# Side-chain changes in an antibody Fv against a ferredoxin-type domain

The target is a 4Fe-4S ferredoxin-type domain-containing protein from Katanobacteria, possibly one domain of it: MGDKIHKVKINSEKCIACGVCMSNDPNFFKLNEEKNVTEIDYSAKKPDDYTLEMIAQMCPVGAIEIYDENGNLITPNI

The starting binder is an antibody Fv: VH: QVQLQQSGAELVRPGTSVKISCKASGYTYTTIRLGWVKQRPGHGLEWIGDIFSRYGLDNYNEKFKGKATLTADTSSSTAYMQLSSLTSEDSAVYFCATLTPPENYWGQGTTLTVSS VL: DIQMTQSSSSFSVSLGDRTTITCKASEDIGILLAWFQQKPGNAPRLLISGASIRQTGVPSRFSGSGSGKDYTLSITSLQTEDVATYYCQQVTLELYTFGGGTKLEIK

Structure prediction before any mutation:
């Protein structure tokens, strides 16, 4: 039984602005060019849970943090 | 944090099947996408497939379809790989691992020897 | 399938020298490239993720570079403990193919 994704954050200290997450969902993940990091547009439609976890797993630095409804970190596992 | 413990070495005869286990600890098993890798001298590391138990999904290298079957038992936090119709070419060390860097958790390896 | 090619299967290198190991992808994989070190009898150890991101505990003499299709792992001031086989890995979509490996040996 898997927990539903409740919260998604970008760890800006890890993010390298590689473009992987933005190319997979450009409405949800936006480049902040001044800071050279990806930020989440929380007003946009969130991807479904599977898609979001796959995008997070493609992040080479594990900067996309995903939490379940109880506040437990689902990913990254590092 | 996460630790992957594999079942012990196997010595088996050709034409039989074997099932290798990989038990995860340290996190809820359903949060880990677990891959399997074959290593034979002269052949390097070969990805076999992976299983993402949270979604009931598996993905196979085409080369290993029909050879390998990946399953998981979430209640015991254990993944399994069954290898069928064994031949000497299946003799190798097999690893379970998280294959999505920066994650870096590998089992210790399971040596399979297929011998007549 | 994306093919990962390491053109050299082995190098003989002197202690203290600089060495580079190359990896070529058959398709553009961006920075979705990792480098692993493996010593006999052990599981592989992740050195570099995202083509250039050195992992915690990896000595600074290791560095990675490249994007697109061509990648390098550089080891400066080679030490005896660096004798190992080095593999590149691509992680695009749901594929996880490895290069054939490059074994470093001491002259």
């Amino acid at each position: 039984m898997g927990d539903k994704i409740h919260k998604v954050k970008i760890n800006s200290e890890k993010c390298i602005a590689c473009g992987v997450c933005m190319s997979n969902d450009p409405n949800f993940f936006k480049l902040n060019e001044e800071k050279n990091v990806t930020e989440i547009d929380y007003s946009a439609k969130k991807p479904d849970d599977y898609t979001l976890e796959m995008i997070a797993q493609m992040c080479p630095v594990g900067a996309i943090e995903i939490y379940d409804e109880n506040g437990n970190l689902i990913t990254p596992n590092i | 944090q996460v630790q992957l413990q594999q079942s012990g070495a196997e010595l088996v005869r050709p034409g039989t099947s074997v099932k290798i286990s990989c038990k995860a600890s340290g996190y809820t098993y359903t949060t880990i996408r677990l891959g399997w890798v074959k290593q034979r001298p002269g052949h390097g590391l070969e990805w076999i497939g992976d299983i993402f138990s949270r979604y009931g999904l598996d993905n196979y290298n085409e080369k290993f379809k029909g050879k390998a079957t990946l399953t998981a038992d979430t209640s015991s936090s254990t993944a399994y790989m069954q290898l069928s119709s064994l031949t000497s070419e299946d003799s190798a060390v097999y690893f379970c691992a998280t294959l999505t860097p920066p994650e870096n958790y590998w089992g210790q390896g399971t040596t399979l020897t297929v011998s007549s | 399938d994306i093919q990962m090619t390491q053109s050299s299967s082995s190098f003989s290198v002197s202690l203290g020298d600089r060495t580079t190991i190359t990896c070529k992808a058959s398709e553009d994989i961006g920075i979705l490239l990792a480098w692993f070190q493996q010593k006999p009898g052990n599981a592989p150890r992740l050195l570099i993720s995202g083509a250039s991101i050195r992992q915690t505990g990896v000595p600074s003499r290791f560095s990675g570079s490249g994007s697109g299709k061509d990648y390098t792992l550089s080891i400066t001031s080679l030490q005896t403990e660096d004798v190992a086989t080095y593999y590149c890995q691509q992680v695009t979509l749901e594929l996880y193919t490895f290069g054939g490996g490059t074994k470093l040996e001491i002259k």

H: and L: mark heavy- and light-chain residues, numbered sequentially along each chain; residues without a prefix belong to the target. All structures and changes in binding come from computer prediction, with no laboratory measurement.

The site centres on the target helix from Asp49 to Met58, which faces CDR-H2. CDR-H3 meets the following loop, around Pro60 and Val61, and the tail near Asn77. The light chain covers the region around Ile16 and Val20. Each variant is compared with the baseline, the best design so far.

## H:p.Pro101Gln

Provided H:p.Pro101Gln is present, the binder's hold is predicted to tighten. In CDR-H3, proline only grazes Gln57, Cys59 and Pro60, whereas glutamine forms a backbone-to-backbone hydrogen bond with Gln57. Proline lacks an amide hydrogen, so the benefit may come from the main chain, although several other contacts also shift. This variant becomes the baseline.

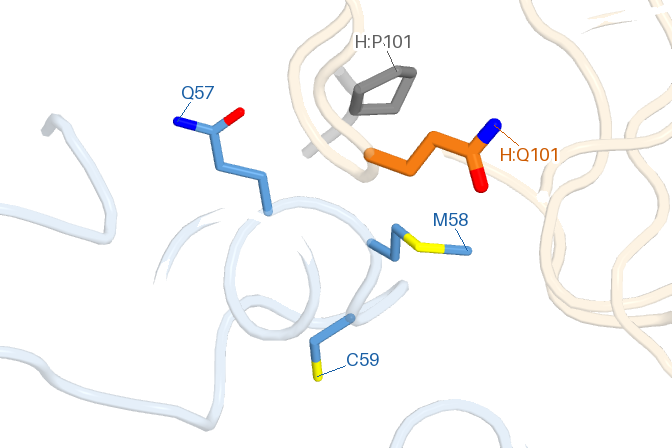
H:p.Pro101Gln beside Gln57, Met58 and Cys59, with the old side chain gray, the new one orange and target residues blue. Throughout, dashed lines are the polar contacts of just the one model drawn; a bond that most other predictions lack is treated as absent in the text.

## L:p.Leu93Met

Under L:p.Leu93Met, interaction with the target is expected to be disfavoured. This CDR-L3 leucine packs against Asn24, Met54, Ile55 and Met58; methionine loses Ile55 and Met58. Both side chains are hydrophobic, so leucine's branched shape probably accounts for the difference. Leucine stays.

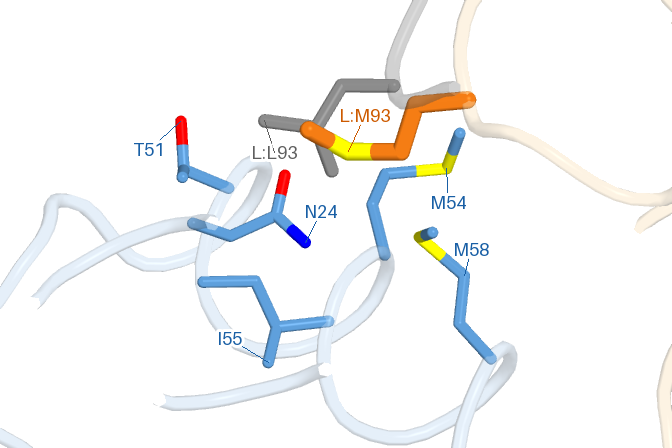
L:p.Leu93Met with Asn24, Met54, Ile55 and Met58.

## H:p.Tyr55Ile

The modelled effect of H:p.Tyr55Ile is a large reduction in target engagement. The CDR-H2 tyrosine lies against Asp49, Tyr50 and Glu53, hydrogen bonding to Glu53 and the Asp49 backbone. Isoleucine has neither a ring nor a polar group to do this work, and the complex can no longer be placed reliably. The change is dropped.

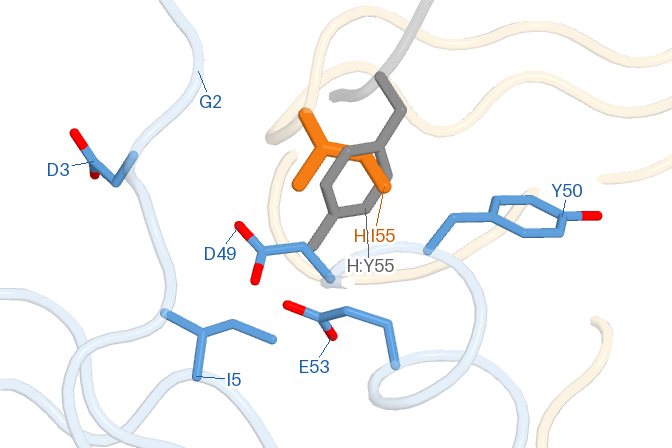
H:p.Tyr55Ile with Asp49, Tyr50 and Glu53.

## H:p.Phe52Arg + H:p.Asn59Val

With H:p.Phe52Arg + H:p.Asn59Val, the predicted hold loosens. In CDR-H2, phenylalanine rests on Tyr50, Glu53 and Met54. Arginine adds a hydrogen bond to Tyr50 but gives up packing on Glu53, while neither residue at H:59 makes a steady contact. A ring may suit this helix face better, but the two changes cannot be separated, and neither is kept.

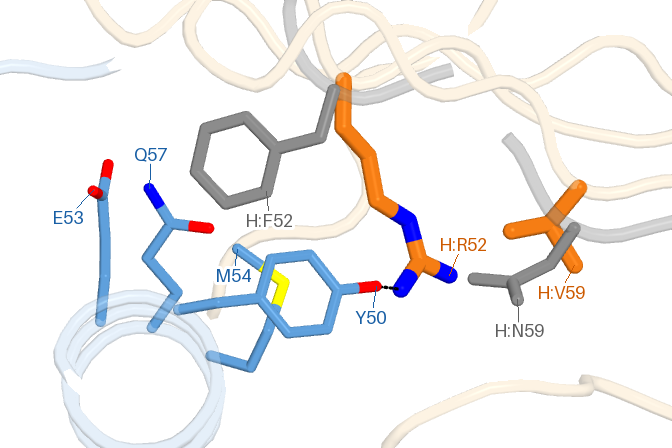
H:p.Phe52Arg + H:p.Asn59Val with Tyr50, Glu53 and Met54.

## L:p.Ile31Lys + L:p.Leu93Ile

Under L:p.Ile31Lys + L:p.Leu93Ile, the computed interaction is strongly disfavoured. The CDR-L1 isoleucine packs on Gly19 and Val20, whereas lysine merely brushes Cys18 and Val20. At L:93, isoleucine loses Ile55 and Met58, as methionine does. Nonpolar packing thins in both places, so either change could contribute. The baseline stands.

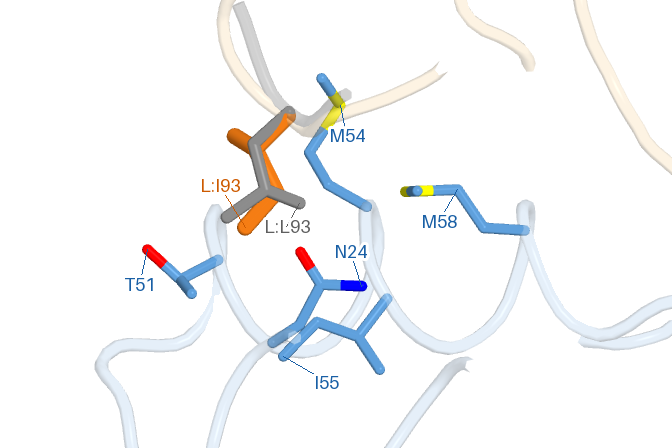
L:p.Leu93Ile with Asn24, Met54, Ile55 and Met58.

## L:p.Gly50Gln

Predicted engagement falls far below the baseline with L:p.Gly50Gln. This CDR-L2 glycine sits in light contact with Val20 and Pro60; with glutamine, no dependable arrangement of the complex emerges. There may be no room for a side chain, or the loop may need a backbone shape that favours glycine. Glycine is retained.

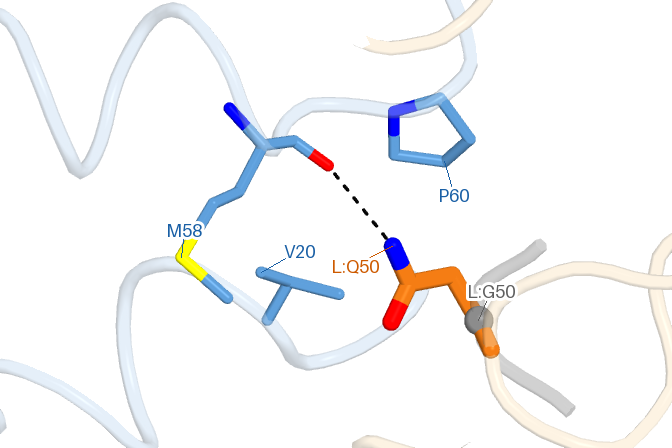
L:p.Gly50Gln with Val20, Met58 and Pro60.

## L:p.Ile31Phe

Provided L:p.Ile31Phe is present, the hold is expected to loosen. Isoleucine's packing on Gly19 and Val20 gives way to glancing contact with Cys18 and Val20. Phenylalanine is just as nonpolar, which suggests that shape matters at the start of this helix. Isoleucine remains.

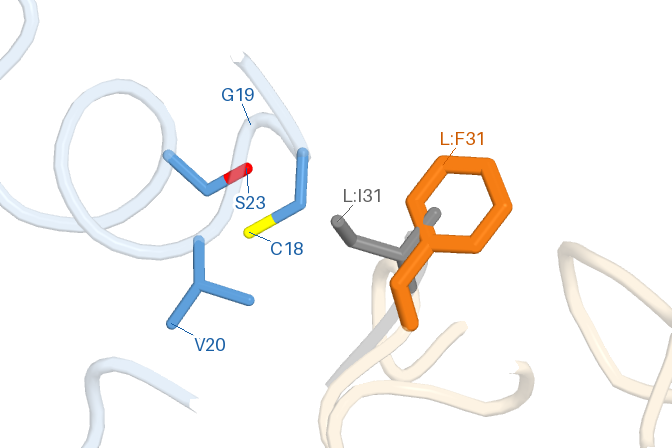
L:p.Ile31Phe with Cys18, Gly19 and Val20.

## H:p.Arg54Tyr + H:p.Tyr55Arg

Under H:p.Arg54Tyr + H:p.Tyr55Arg, interaction is predicted to be heavily disfavoured. In the baseline these CDR-H2 neighbours both engage Glu53, arginine by a salt bridge and tyrosine by a hydrogen bond. Swapping them preserves composition and charge, yet leaves the binder without a credible modelled position. The placement of each group apparently matters, though their separate costs are unknown. The swap is discarded.

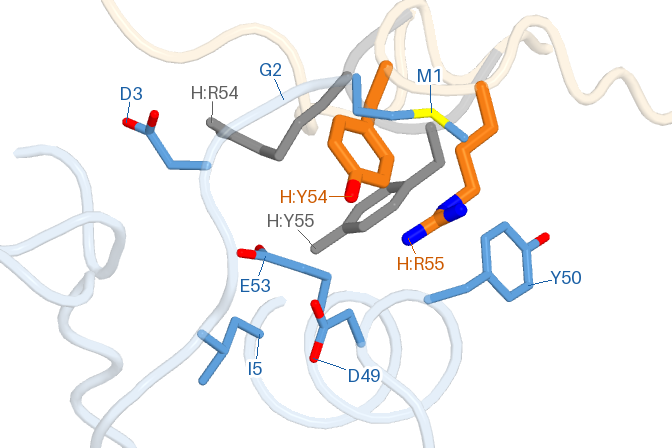
H:p.Arg54Tyr + H:p.Tyr55Arg with Asp3, Asp49, Tyr50 and Glu53.

## L:p.Ile31Trp

The computed effect of L:p.Ile31Trp is reduced engagement. Tryptophan skims Cys18, Val20 and Ser23 without reproducing isoleucine's packing on Gly19 and Val20, and L:Leu93 loses contact with Ile55. Like lysine and phenylalanine, it extends farther than isoleucine and seems to fit less closely. It is not adopted.

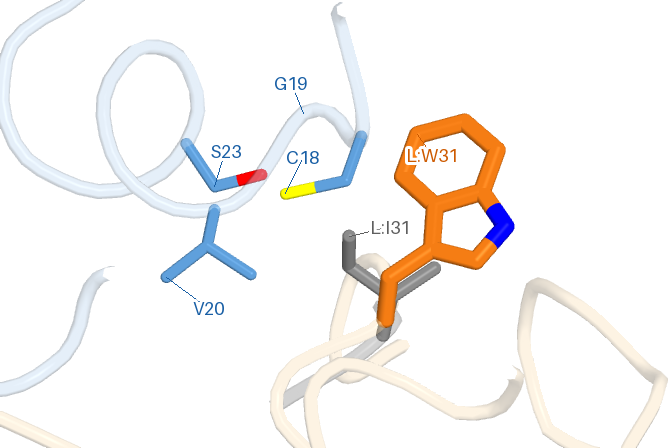
L:p.Ile31Trp with Cys18, Gly19, Val20 and Ser23.

## L:p.Gly50Phe + L:p.Leu93Thr

With L:p.Gly50Phe + L:p.Leu93Thr, the predicted hold loosens sharply. The model finds no trustworthy complex, so the new contacts are unknown. A ring replaces the glycine beside Val20 and Pro60, and a short polar residue replaces the leucine on Met54, Ile55 and Met58. Crowding and lost packing are both plausible causes. Neither change is carried forward.

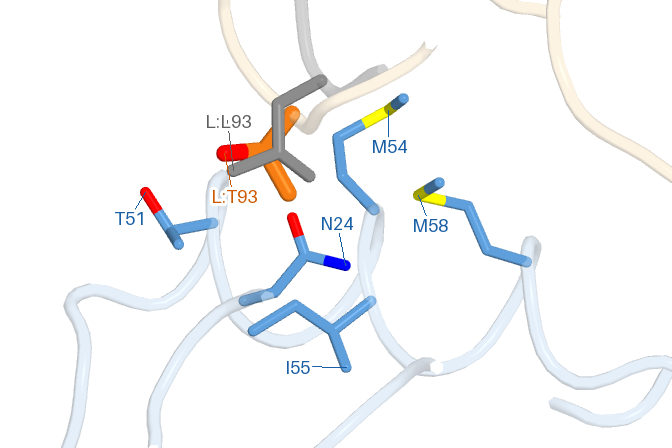
L:p.Leu93Thr with Asn24, Met54, Ile55 and Met58.

## H:p.Tyr55His

Under H:p.Tyr55His, the modelled interaction is disfavoured. Histidine preserves tyrosine's packing and its hydrogen bond to Glu53, but loses the bond to the Asp49 backbone. Elsewhere, H:Arg54 gains contacts with Gly2 and Asp3, and H:Tyr27 leaves Asn77. The loss is milder than with isoleucine, suggesting that a polar ring does part of the job and tyrosine's longer reach completes it. Tyrosine stays.

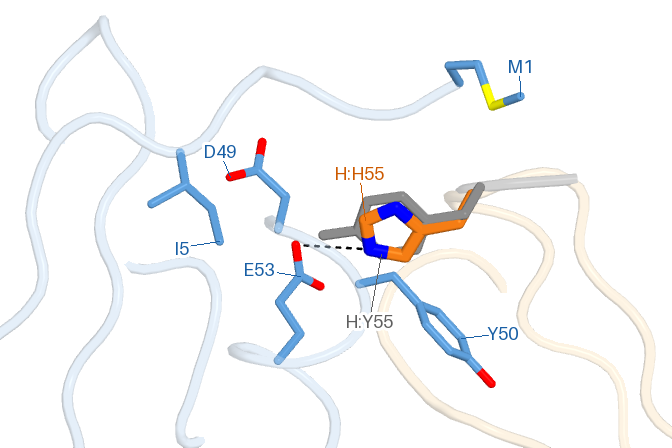
H:p.Tyr55His with Asp49, Tyr50 and Glu53.

## H:p.Leu57Arg

Predicted engagement improves with H:p.Leu57Arg. Both leucine and arginine pack on Tyr50 from CDR-H2, so the contacts do not explain the gain. Arginine's positive charge might suit the aromatic ring or the nearby Asp48 and Asp49, although no new salt bridge appears. The change joins H:p.Pro101Gln in the baseline.

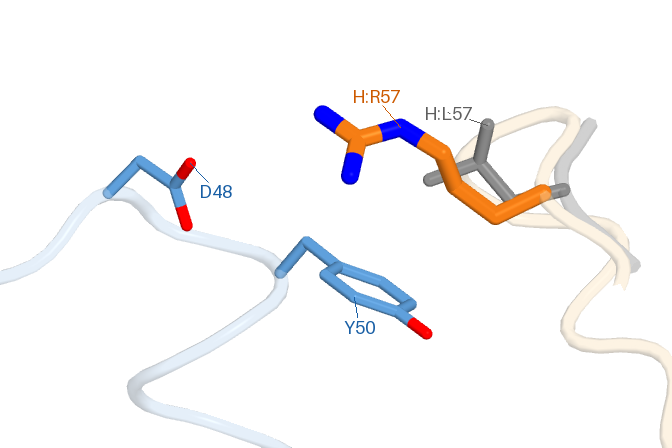
H:p.Leu57Arg with Asp48 and Tyr50.

## H:p.Arg33His + H:p.Pro102Ile

Provided H:p.Arg33His + H:p.Pro102Ile is present, the hold is expected to stay about the same. In CDR-H1, histidine keeps arginine's packing on Met54 and adds a hydrogen bond to Gln57. In CDR-H3, isoleucine extends proline's contact with Pro60 and Val61 to Gly62. The added contacts bring no net benefit, and opposing effects could be hidden within the pair. The baseline is unchanged.

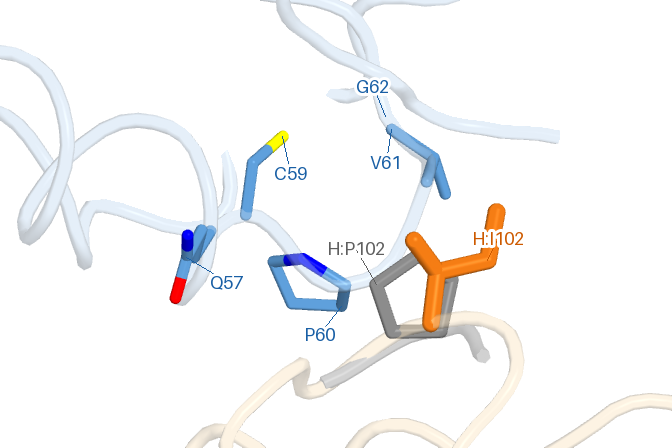
H:p.Pro102Ile with Pro60, Val61 and Gly62.

## H:p.Glu103Tyr

Under H:p.Glu103Tyr, the computed interaction is essentially unaffected. In the current baseline this CDR-H3 glutamate has no lasting target contact. Tyrosine packs on the terminal Ile78, while H:Tyr29 loses a hydrogen bond to Asp68. These may offset each other, or contact with a chain end may be worth little. Glutamate is kept.

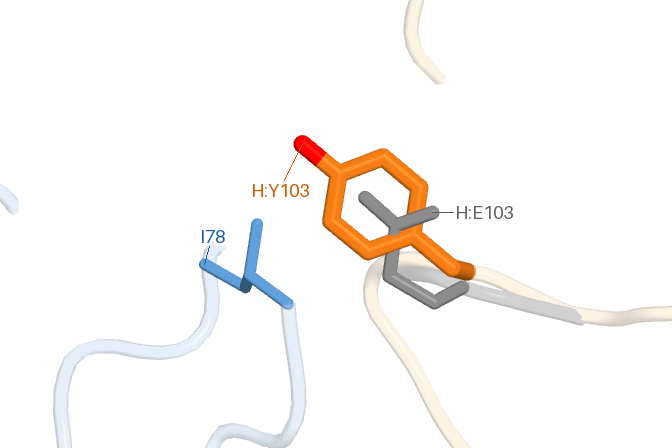
H:p.Glu103Tyr with Ile78.

## H:p.Pro102Ala + L:p.Ile53Val

The modelled effect of H:p.Pro102Ala + L:p.Ile53Val is improved engagement. At H:102, alanine keeps proline's contact with Val61 but releases Pro60. In CDR-L2, valine keeps isoleucine's contacts with Ile16 and Pro60 but releases Cys18. Lost contacts do not explain a gain; smaller side chains may let both loops settle more comfortably around Pro60. Neither change can be credited alone, and both enter the baseline.

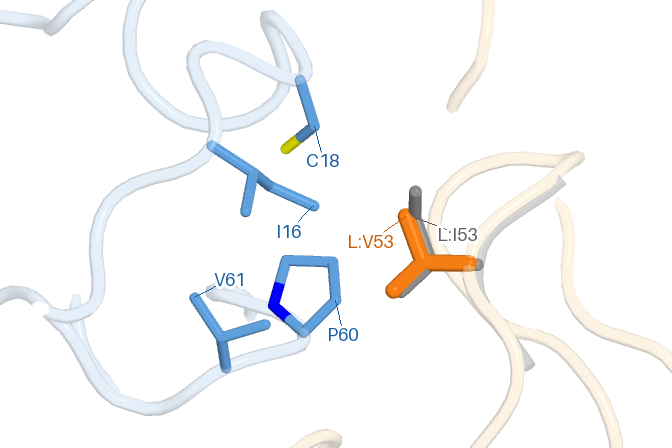
L:p.Ile53Val with Ile16, Cys18, Pro60 and Val61.

## The resulting design

The best design carries H:p.Leu57Arg + H:p.Pro101Gln + H:p.Pro102Ala + L:p.Ile53Val. It is predicted to bind far better than the starting Fv, and its interface is modelled with confidence.

Its sequences are: VH: QVQLQQSGAELVRPGTSVKISCKASGYTYTTIRLGWVKQRPGHGLEWIGDIFSRYGRDNYNEKFKGKATLTADTSSSTAYMQLSSLTSEDSAVYFCATLTQAENYWGQGTTLTVSS VL: DIQMTQSSSSFSVSLGDRTTITCKASEDIGILLAWFQQKPGNAPRLLISGASVRQTGVPSRFSGSGSGKDYTLSITSLQTEDVATYYCQQVTLELYTFGGGTKLEIK

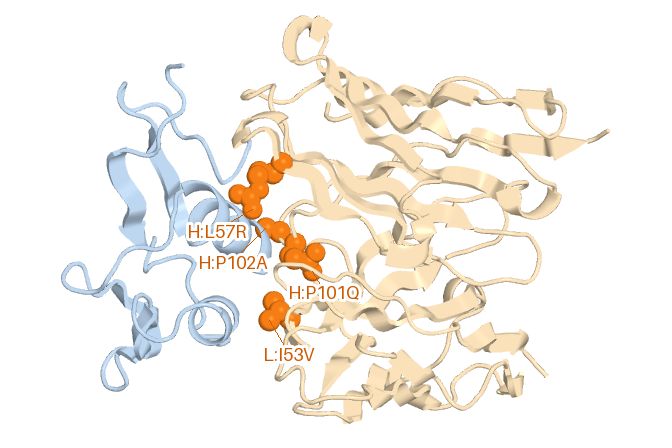
The whole final complex, with the target pale blue, the binder pale orange and side chains that differ from the start as orange spheres.

## What this target wants from a binder

Along the Asp49 to Met58 helix, the predictions favour aromatic packing combined with well-placed polar groups. H:Tyr55 supplies a ring and hydrogen bonds to Glu53 and the Asp49 backbone. H:Arg54 forms salt bridges with Glu53 and Asp3, H:Phe52 covers the helix face, and arginine is preferred to leucine at H:57, against Tyr50. At H:101, glutamine is preferred to proline, probably because it allows a backbone bond to Gln57.

On the light-chain side, the predictions favour closely fitting aliphatic residues: isoleucine at L:31 on Gly19 and Val20, and leucine at L:93 on Asn24, Met54 and Met58. Around Pro60 and Val61 they favour small ones, with glycine at L:50 and the pairing of H:Ala102 with L:Val53.

The predictions argue against bulk at L:50, long or aromatic side chains at L:31, replacing H:Tyr55 or L:Leu93, and swapping H:Arg54 with H:Tyr55. Extra contacts near Gly62 or Ile78 come with no computed advantage, so fit appears to matter more here than the amount of contact.